# Lecture Notes: Building a Nanobody Interface on a Helical Target

The target is a DNA binding HTH domain-containing protein from an Acidobacteriota bacterium.

Target sequence: MRNRLEMIIAEMLEMGIRLPLARKDFEKAYLRLALEKNHGHRLATARSLGIHRNTLKNKLVKHRLSAISGNGKGRVRRAGEADSPRRKN

Starting binder, a nanobody, with each chain numbered sequentially as shown: EVQLVESGGGLVQTGDSLRLSCAASGSSIEGLLAAWFRQAPGKQRELVARVEPDDSTNYADFAKVRFTISRDTAKQTVYLQMSSLRPEDTAVYYCAVLLAFQIYWGQGTQVTVSS

Predicted structure:
């Protein structure tokens, strides 16, 4: 009677995965895939997720995804990328 | 995704020590929750030890004194050092990691402790 999500959660519960880690790991996976869908572009990713770019930045740091998006901007090229988050910010 | 291969099991005598290894490939295990579980014949699988994303460790009560879990990120390996083994430690031991909201399991390695 369980869909795919419920099967994953049931296995996590069997293994003793506690709620804070499950929440954190779910969010990390969601953000990682959203970044991939948006080719590493932070502003576009934040817009697609319905959150402010600063909120996304904080979440990326929290999940250690900023090494992908930090100084290197993940998959985004640095100077010359029109999709830079500045004014663009 | 990540592949896990356990090794180091075998037949030993009461009082012996064993070190189990869980070699990971496909993805880094740095910063991932990793754990050892065991399943004895006719019993449900149970947690033995867990290393958290921040490298803190947690143990089942039966393992707190006799077993040590550790992670070597350079070798991409999770270890379970078992000492003072007893017949009730006889089980298949499984390595597991949580990655991308899924749990990946190894095939298991048999540990048999003769009385």
């Amino acid at each position: 009677m369980r869909n795919r999500l419920e099967m994953i959660i049931a296995e996590m519960l069997e293994m003793g995965i506690r709620l804070p880690l499950a929440r954190k790991d779910f969010e990390k996976a969601y953000l990682r895939l959203a970044l991939e869908k948006n080719h590493g572009h932070r502003l576009a990713t934040a817009r697609s997720l319905g959150i402010h770019r600063n909120t996304l930045k904080n979440k990326l740091v929290k999940h250690r995804l900023s090494a992908i998006s930090g100084n290197g901007k993940g998959r985004v090229r640095r100077a010359g990328e029109a999709d830079s988050p500045r004014r663009k910010n | 995704e990540v592949q896990l291969v356990e090794s180091g099991g075998g037949l030993v005598q009461t009082g012996d020590s064993l070190r189990l290894s869980c070699a990971a490939s496909g993805s880094s295990i740095e910063g991932l929750l990793a754990a050892w579980f065991r399943q004895a014949p006719g019993k449900q699988r149970e947690l033995v030890a867990r290393v958290e994303p921040d490298d803190s460790t947690n143990y089942a009560d039966f393992a707190k004194v006799r077993f040590t879990i550790s992670r070597d990120t350079a070798k991409q390996t999770v270890y379970l050092q078992m000492s003072s083994l007893r017949p009730e430690d006889t089980a298949v031991y499984y390595c597991a990691v949580l990655l991308a909201f899924q749990i990946y399991w190894g095939q298991g390695t048999q540990v048999t402790v003769s009385s």

Everything described below, structures and outcomes alike, is computed rather than measured: the complexes are predicted, and each change is judged by how its predicted interface looks.

## CDR1 and the two ends of CDR3

The first round makes a single swap in CDR1 of the binder, A34M. In the starting design, Ala34 has no steady contact with the target. The variant ranks better than the start and becomes the parent. Met34 now just reaches the target's Met15. A longer, nonpolar side chain probably suits this greasy neighbor better than a short one, though so light a contact may not explain the whole gain.

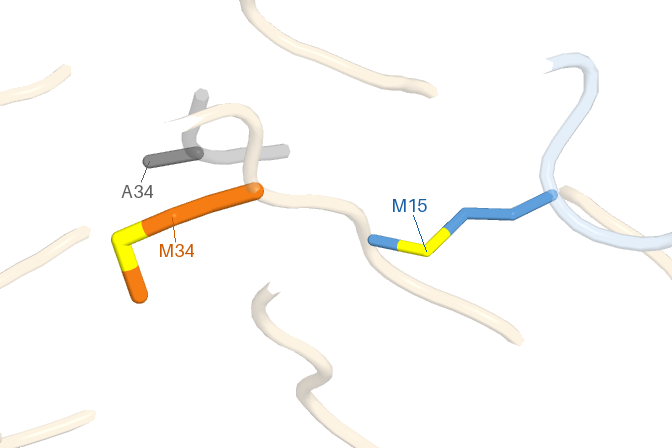
Close-up of A34M with the target's Met15; the old side chain is gray, the new one orange and the target's residues blue. Only one of the repeated predictions is pictured each time, with dashes for its possible hydrogen bonds; the text counts only contacts that most of the models share.

The next round pairs two swaps, M34V/F101M. Met34 lightly touches the target's Met15. Phe101, in CDR3, sits against the target's Leu5, Ile8, Met12 and Phe26, and its backbone hydrogen-bonds to Asp25. Predicted affinity decreases sharply, so the parent stays. Val34 loses its steady contact, while Met101 keeps the backbone bond and much of the packing but no longer meets Leu5. Elsewhere, the binder's Ala35 lets go of Met15 and Arg50 lets go of Gly16. A flexible methionine may fill the space around Phe101 less well than an aromatic ring, but this round cannot separate the two swaps.

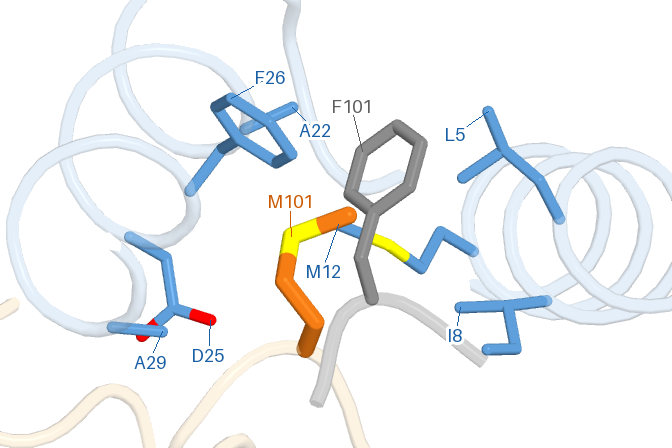
Close-up of F101M with the target's Leu5, Ile8, Met12, Ala22, Asp25, Phe26 and Ala29.

I103F works near the far end of CDR3. The parent's Ile103 nestles among the target's Glu11, Met12 and Met15. With phenylalanine there, the design is much less likely to bind, by the model, and it is not carried forward. The prediction offers no trustworthy placement for the variant, so there are no new contacts to read. Phenylalanine is as nonpolar as isoleucine but bulkier, so a shortage of room is a reasonable guess.

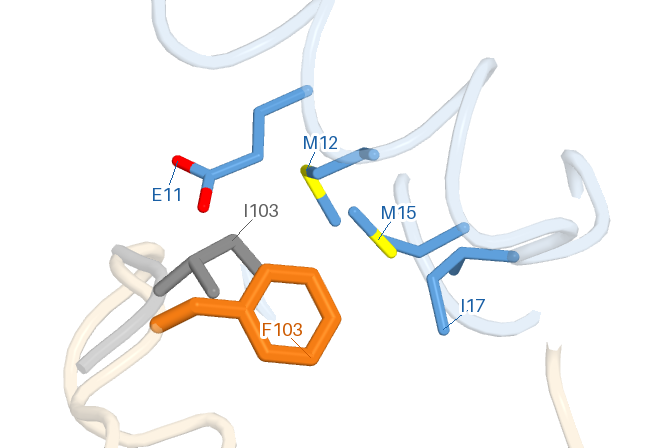
Close-up of I103F with the target's Glu11, Met12, Met15 and Ile17.

At the start of CDR3, A96L enlarges a small residue that already rests on the target's Met15. The result ranks about level with the parent, which is kept. Leu96 still meets Met15, and the binder shifts slightly in its seat. Phe101 gains Ile9 and Ala22, and Trp105 gains Met15; in exchange, Leu33 and Ala35 lose Met15, and Phe37 loses Glu14. The gains and losses may simply offset one another.

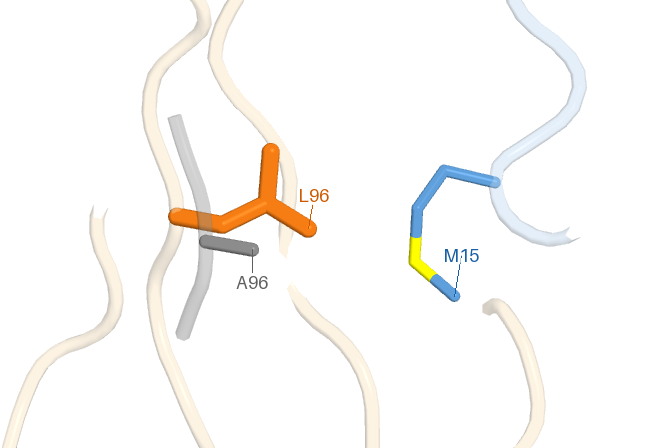
Close-up of A96L with the target's Met15.

## CDR2 and the middle of CDR3

This round swaps one residue in CDR2 and one in CDR3, R50Y/L99R. The parent's Arg50 rests against the target's Gly16, although it also lies near Arg18, which carries the same positive charge. Leu99 has only a light contact with Asp25. The pair is expected to reduce affinity by a large margin, and the parent stands. Neither new side chain can be placed with any certainty. On charge alone, removing an arginine near Arg18 and adding one near the negative Asp25 both sound sensible, so the contacts do not explain the drop, nor do they show which swap matters more.

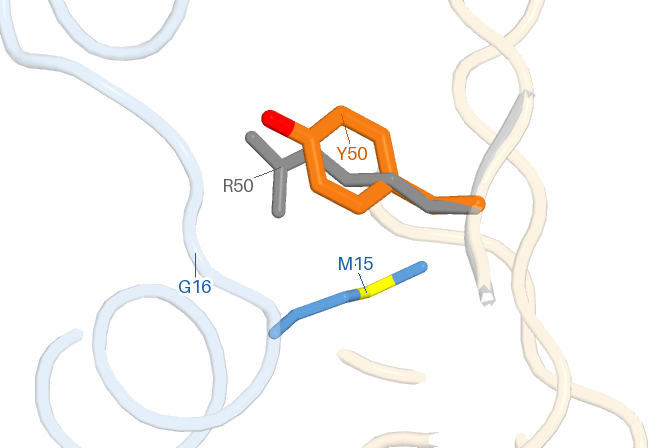
Close-up of R50Y, laid onto the earlier design's pose, with the target's Met15 and Gly16.

F101Y/I103F changes two neighbors in CDR3. Phe101 packs against the target's Leu5, Ile8, Met12 and Phe26 and makes its backbone bond to Asp25; Ile103 covers Glu11, Met12 and Met15. Together the swaps rank far worse than the parent, which remains in place. The model finds no dependable position for either new residue. Tyrosine brings a polar hydroxyl into mostly nonpolar surroundings, which may be unwelcome. Yet I103F already fares very poorly alone, so this round says little about F101Y by itself.

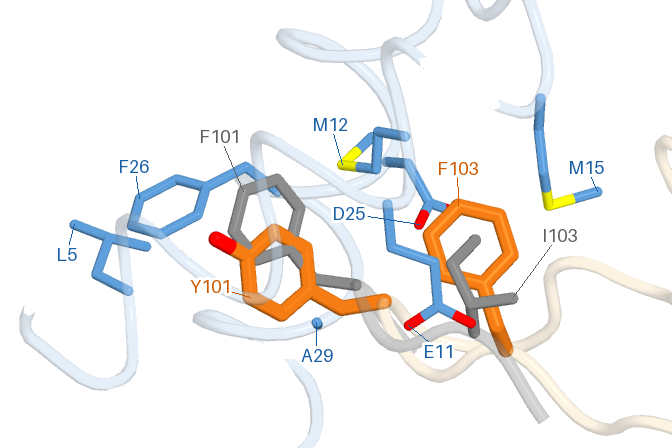
Close-up of F101Y/I103F with the target's Leu5, Glu11, Met12, Met15, Asp25, Phe26 and Ala29.

F101L tests the same position on its own. The old ring has the contacts just described, with Leu5, Ile8, Met12 and Phe26, plus the backbone bond to Asp25. Predicted affinity falls steeply, and phenylalanine is retained. Again there is no reliable pose from which to read Leu101's contacts. Since leucine is also nonpolar, greasiness alone seems not to be enough here; the size and flat shape of the aromatic ring probably matter too.

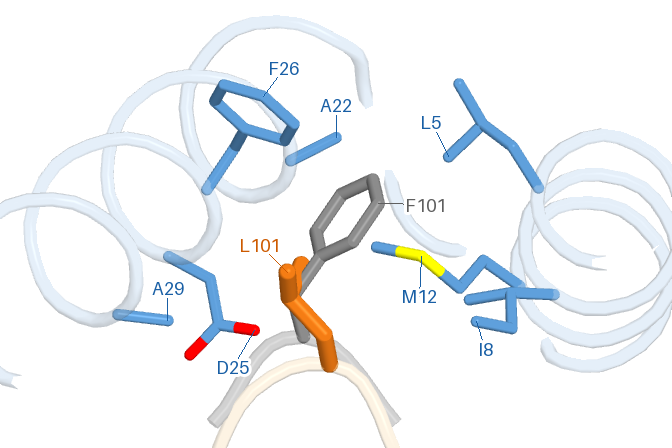
Close-up of F101L with the target's Leu5, Ile8, Met12, Ala22, Asp25, Phe26 and Ala29.

## The tip of CDR3

N58Y/A100N joins a swap in CDR2 to one in CDR3. Asn58 has no steady contact with the target, and Ala100 only grazes Asp25, Ala29 and Arg32. This pair ranks better and becomes the new parent. Tyr58 still has no steady contact, whereas Asn100 hydrogen-bonds to the target's Arg32 and packs against it. Arg50 also gains a hydrogen bond to the backbone of Met15, while Leu33 and Ala35 lose their packing on that residue. A polar side chain that can pair with Arg32 is a plausible source of the gain, but N58Y comes along with it and its share is unknown.

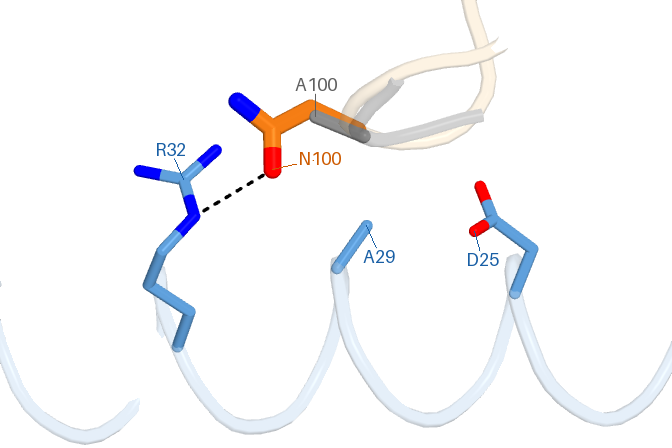
Close-up of A100N with the target's Asp25, Ala29 and Arg32.

N100Y revisits the residue that has just changed. Asn100 holds the target's Arg32 through a hydrogen bond and packing. With tyrosine, the design is more likely to bind, by the model, and the parent is replaced. Tyr100 gives up the bond to Arg32 but packs across Lys28, Ala29 and Arg32, and its backbone now hydrogen-bonds to Asp25. Next to it, Phe101 adds packing on Asp25. The larger aromatic side chain probably helps by covering more of the helix surface.

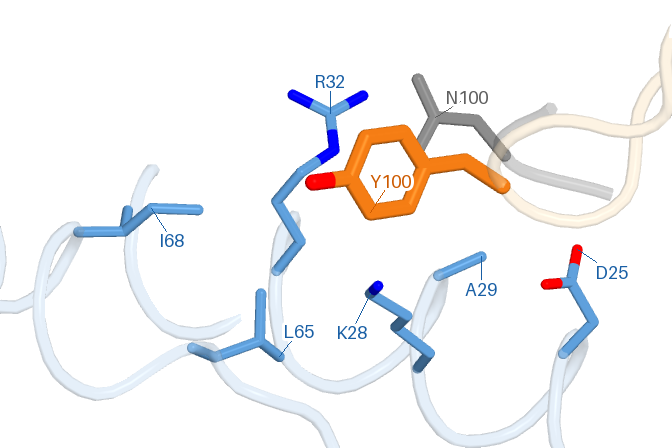
Close-up of N100Y with the target's Asp25, Lys28, Ala29, Arg32, Leu65 and Ile68.

F101K puts a charged chain at the neighboring position. In the current parent, Phe101 packs against the target's Leu5, Ile8, Met12, Asp25 and Phe26, and its backbone bonds to Asp25. The variant ranks far below the parent and is set aside. Its side chain has no clear resting place in the prediction. Asp25 could in principle attract lysine's positive charge, but most of the surroundings are nonpolar, and burying a charge among them is likely to be costly.

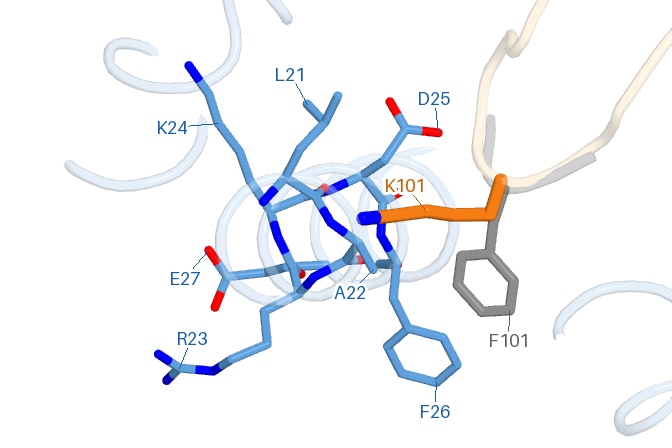
Close-up of F101K, laid onto the earlier design's pose, with the target's Leu21, Ala22, Arg23, Lys24, Asp25, Phe26 and Glu27.

## CDR1 beside the CDR3 core

L33M exchanges one nonpolar side chain in CDR1 for another. Leu33 packs on the target's Ile17 and Leu21. Predicted affinity hardly moves, and the parent is kept. Met33 holds both contacts and adds Met15; Ala35 also meets Met15, and Trp105 packs on Glu11. The similar nonpolar character of the two side chains fits the near-tie, though it is notable that the extra contacts bring no clear benefit.

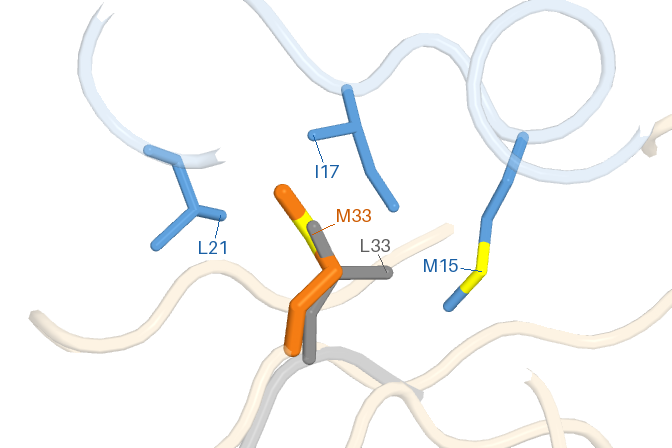
Close-up of L33M with the target's Met15, Ile17 and Leu21.

L99A/F101I trims two CDR3 residues. Leu99 lightly touches the target's Asp25, while Phe101 packs on Leu5, Ile8, Met12, Asp25 and Phe26 and makes a backbone bond to Asp25. The pair is much less likely to bind, by the model, so the parent holds. Ala99 keeps its light touch. Ile101 keeps the backbone bond, but of the packing only Phe26 remains. Leu33 and Ala35 pick up Met15, and Arg50's hydrogen bond moves from the backbone of Met15 to that of Gly16. The loss of packing around position 101 is the likeliest cause, although L99A may contribute.

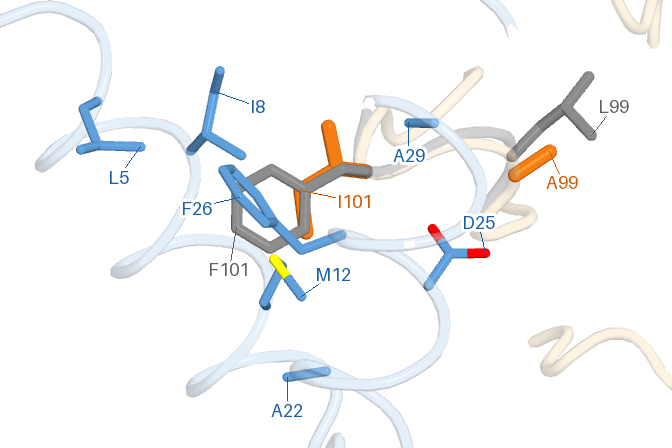
Close-up of L99A/F101I with the target's Leu5, Ile8, Met12, Ala22, Asp25, Phe26 and Ala29.

L98P/Y100F also changes two CDR3 positions. Leu98 reaches the target's Met12, Ile17, Leu21 and Asp25. Tyr100 packs on Lys28, Ala29 and Arg32, with its backbone bonded to Asp25. This combination ranks far worse, and neither swap is adopted. Phe100 retains every contact listed for Tyr100, whereas Pro98 keeps only Ile17 and adds Met15. Arg45, in the framework, gains a salt bridge with Glu11 that does not rescue the design. Suspicion falls on L98P, because proline is smaller and more rigid than leucine, but Y100F is not cleared.

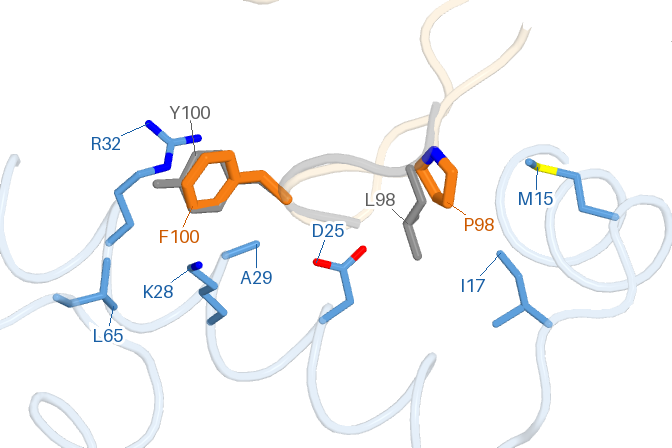
Close-up of L98P/Y100F with the target's Met15, Ile17, Asp25, Lys28, Ala29, Arg32 and Leu65.

A96T returns to the start of CDR3, where Ala96 in this parent has only a faint contact with the target's Met15. The variant ranks about the same, and alanine stays. Thr96 touches Met15 just as faintly. With so little contact before or after, a small change in size and polarity probably has little to act on.

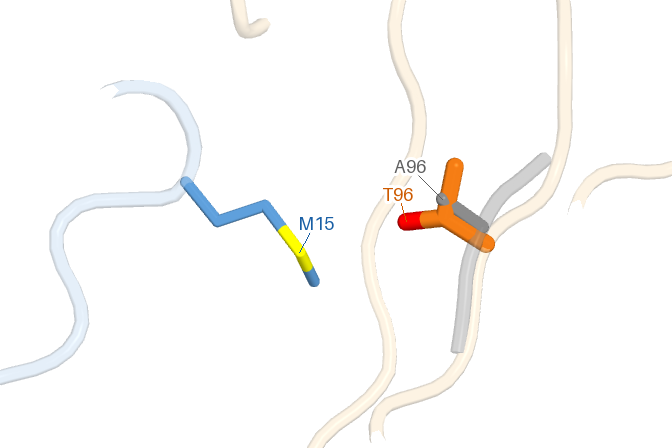
Close-up of A96T with the target's Met15.

## CDR2 and CDR3 around Met15

R50S shortens the CDR2 arginine. Arg50 hydrogen-bonds to the backbone of the target's Met15 and packs on Gly16, despite lying near the like-charged Arg18. The swap is expected to reduce affinity greatly, and the parent keeps its arginine. Ser50 has no steady contact at all. It is probably too short to reach what arginine reaches, and relief from the charge near Arg18 does not make up for that.

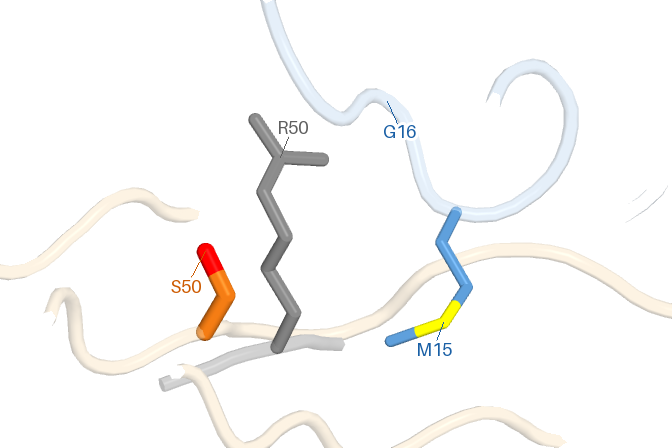
Close-up of R50S with the target's Met15 and Gly16.

Y100R exchanges an aromatic side chain for a charged one. Tyr100 packs on the target's Lys28, Ala29 and Arg32, and its backbone bonds to Asp25. Predicted affinity decreases, plainly but less drastically than in many other rounds, and tyrosine is kept. Arg100 still packs on Arg32 but loses Lys28, Ala29 and the backbone bond; Phe101 loses its packing on Asp25. Repulsion between the binder's new positive charge and Arg32 is a likely part of the cause.

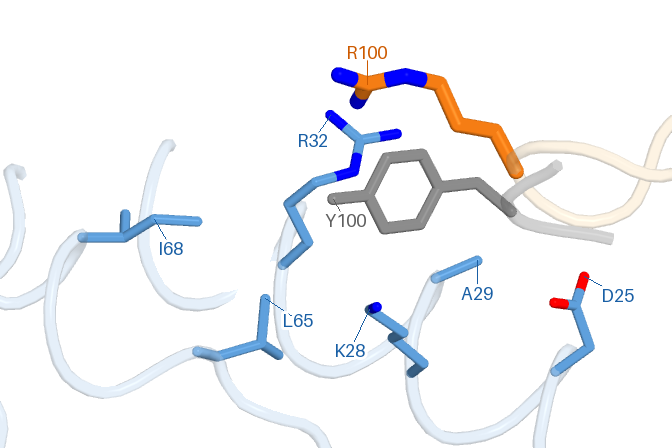
Close-up of Y100R with the target's Asp25, Lys28, Ala29, Arg32, Leu65 and Ile68.

A96L/Y100W enlarges two CDR3 residues. Ala96 has its faint contact with the target's Met15, and Tyr100 holds Lys28, Ala29, Arg32 and the backbone bond to Asp25. The double variant ranks far worse and goes no further. Yet Leu96 packs properly on Met15, and Trp100 keeps all of tyrosine's contacts and adds Leu65. Phe37 loses Glu14, and Arg50 loses Gly16. The added bulk may disturb the fit elsewhere, but the contacts do not fully explain so large a fall. A96L is nearly neutral in an earlier parent, which points toward Y100W without proving it.

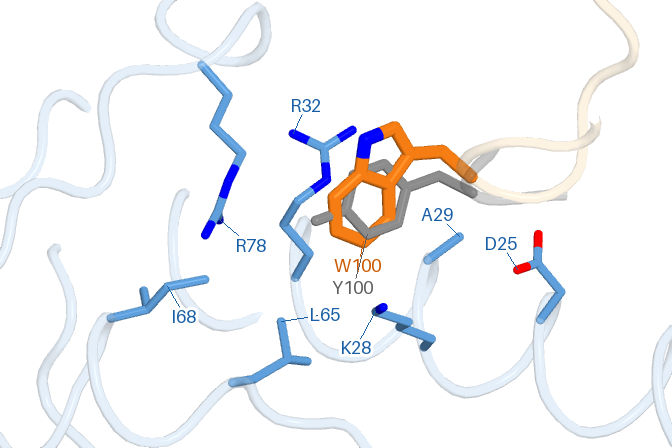
Close-up of Y100W with the target's Asp25, Lys28, Ala29, Arg32, Leu65, Ile68 and Arg78.

L33Y/R50M combines CDR1 and CDR2. Leu33 packs on the target's Ile17 and Leu21; Arg50 bonds to the backbone of Met15 and packs on Gly16, close to Arg18. By the model, the pair is far less likely to bind, and the parent survives. Tyr33 looks well placed: it keeps both old contacts, packs on Met15 and hydrogen-bonds to that residue's backbone. Met50 has only slight contact with Met15 and Gly16. Phe37 loses Glu14, and Phe101 loses Asp25. Methionine cannot replace arginine's side-chain hydrogen bond, which probably hurts, but the effect of L33Y remains untested alone.

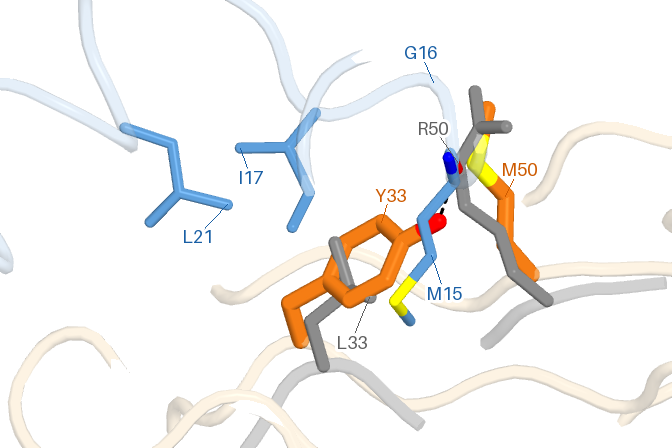
Close-up of L33Y/R50M with the target's Met15, Gly16, Ile17 and Leu21.

A96M/I103N alters both ends of CDR3. Ala96 faintly touches the target's Met15, and Ile103 packs on Glu11, Met12 and Met15. Predicted affinity drops heavily, and the parent is unchanged. Met96 packs on Met15. Asn103 forms hydrogen bonds to Glu11 and to the backbone of Ile8, but it packs only on Glu11. Leu33 gains Met15, while Leu98 loses Leu21. Exchanging nonpolar packing for polar contacts appears to be a poor bargain here, though A96M shares the round.

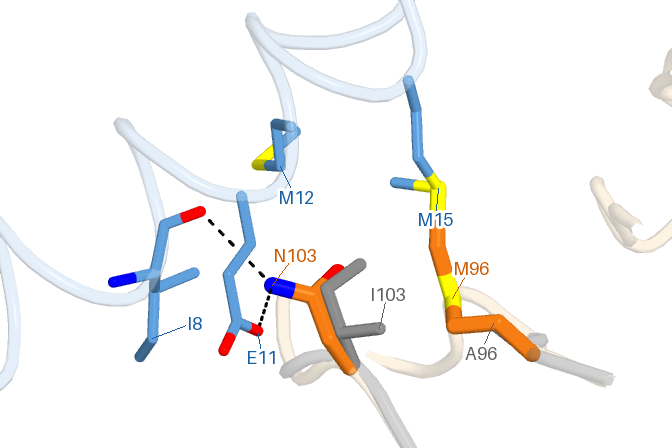
Close-up of A96M/I103N, with the old binder laid onto the new pose, and the target's Ile8, Glu11, Met12 and Met15.

The best design overall is therefore the parent from the N100Y round. It differs from the start by A34M, N58Y and A100Y, the last reached by way of asparagine, and it ranks far better than the start.

Final binder sequence: EVQLVESGGGLVQTGDSLRLSCAASGSSIEGLLMAWFRQAPGKQRELVARVEPDDSTYYADFAKVRFTISRDTAKQTVYLQMSSLRPEDTAVYYCAVLLYFQIYWGQGTQVTVSS

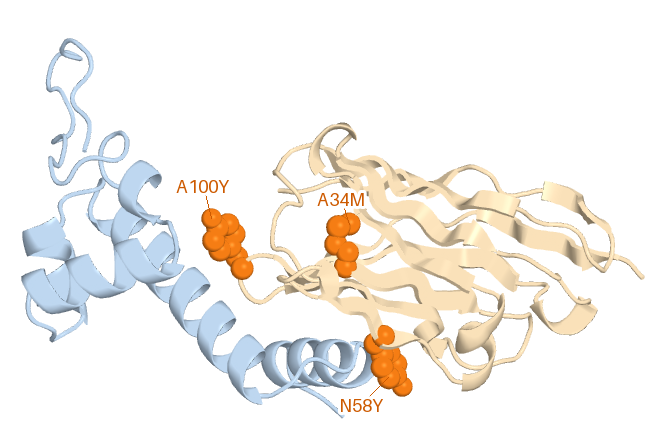
The whole final complex, with the target pale blue, the binder pale orange and the side chains that differ from the start shown as orange spheres.

## What this target wants from a binder

The predictions favor a mostly nonpolar CDR3 laid against the target's helices, with a few well-placed polar contacts around it. Position 101 is the clearest case. Phenylalanine sits among Leu5, Ile8, Met12, Asp25 and Phe26, and every replacement ranks far worse. Leucine and lysine show this alone; methionine, tyrosine and isoleucine show it only alongside other swaps. Keep the plain aromatic ring.

Position 103 favors isoleucine against Glu11, Met12 and Met15. Avoid phenylalanine; asparagine also looks poor, although it is tested only with A96M. Position 98 appears to want leucine, but the evidence against proline comes from a paired round.

At position 100, tyrosine outranks asparagine and arginine in direct comparisons. Its neighbors include Lys28 and Arg32, so avoid adding positive charge. Phenylalanine and tryptophan keep its contacts but appear only in losing pairs, so their own effects are open.

Position 50 favors an arginine that can hydrogen-bond to the backbone of Met15. Serine fails alone, and tyrosine and methionine fail in pairs, so nearness to Arg18 is not reason enough to remove it.

Some positions are more forgiving. Leucine and methionine rank alike at 33, and alanine, threonine and, in an earlier parent, leucine rank alike at 96. At 34, methionine improves on alanine. The benefit of tyrosine at 58 is unproven, as it never touches the target steadily and arrives with another swap.

Finally, Phe37, Arg45, Pro53 and Trp105 hold contacts in the final model, including Arg45's salt bridge with Glu14 and Trp105's hydrogen bond to Glu11. None of them is varied, so keeping them is a cautious choice rather than a tested rule. The broader lesson is that more contacts do not guarantee a better ranking: what matters is which contacts a swap gives up to gain them.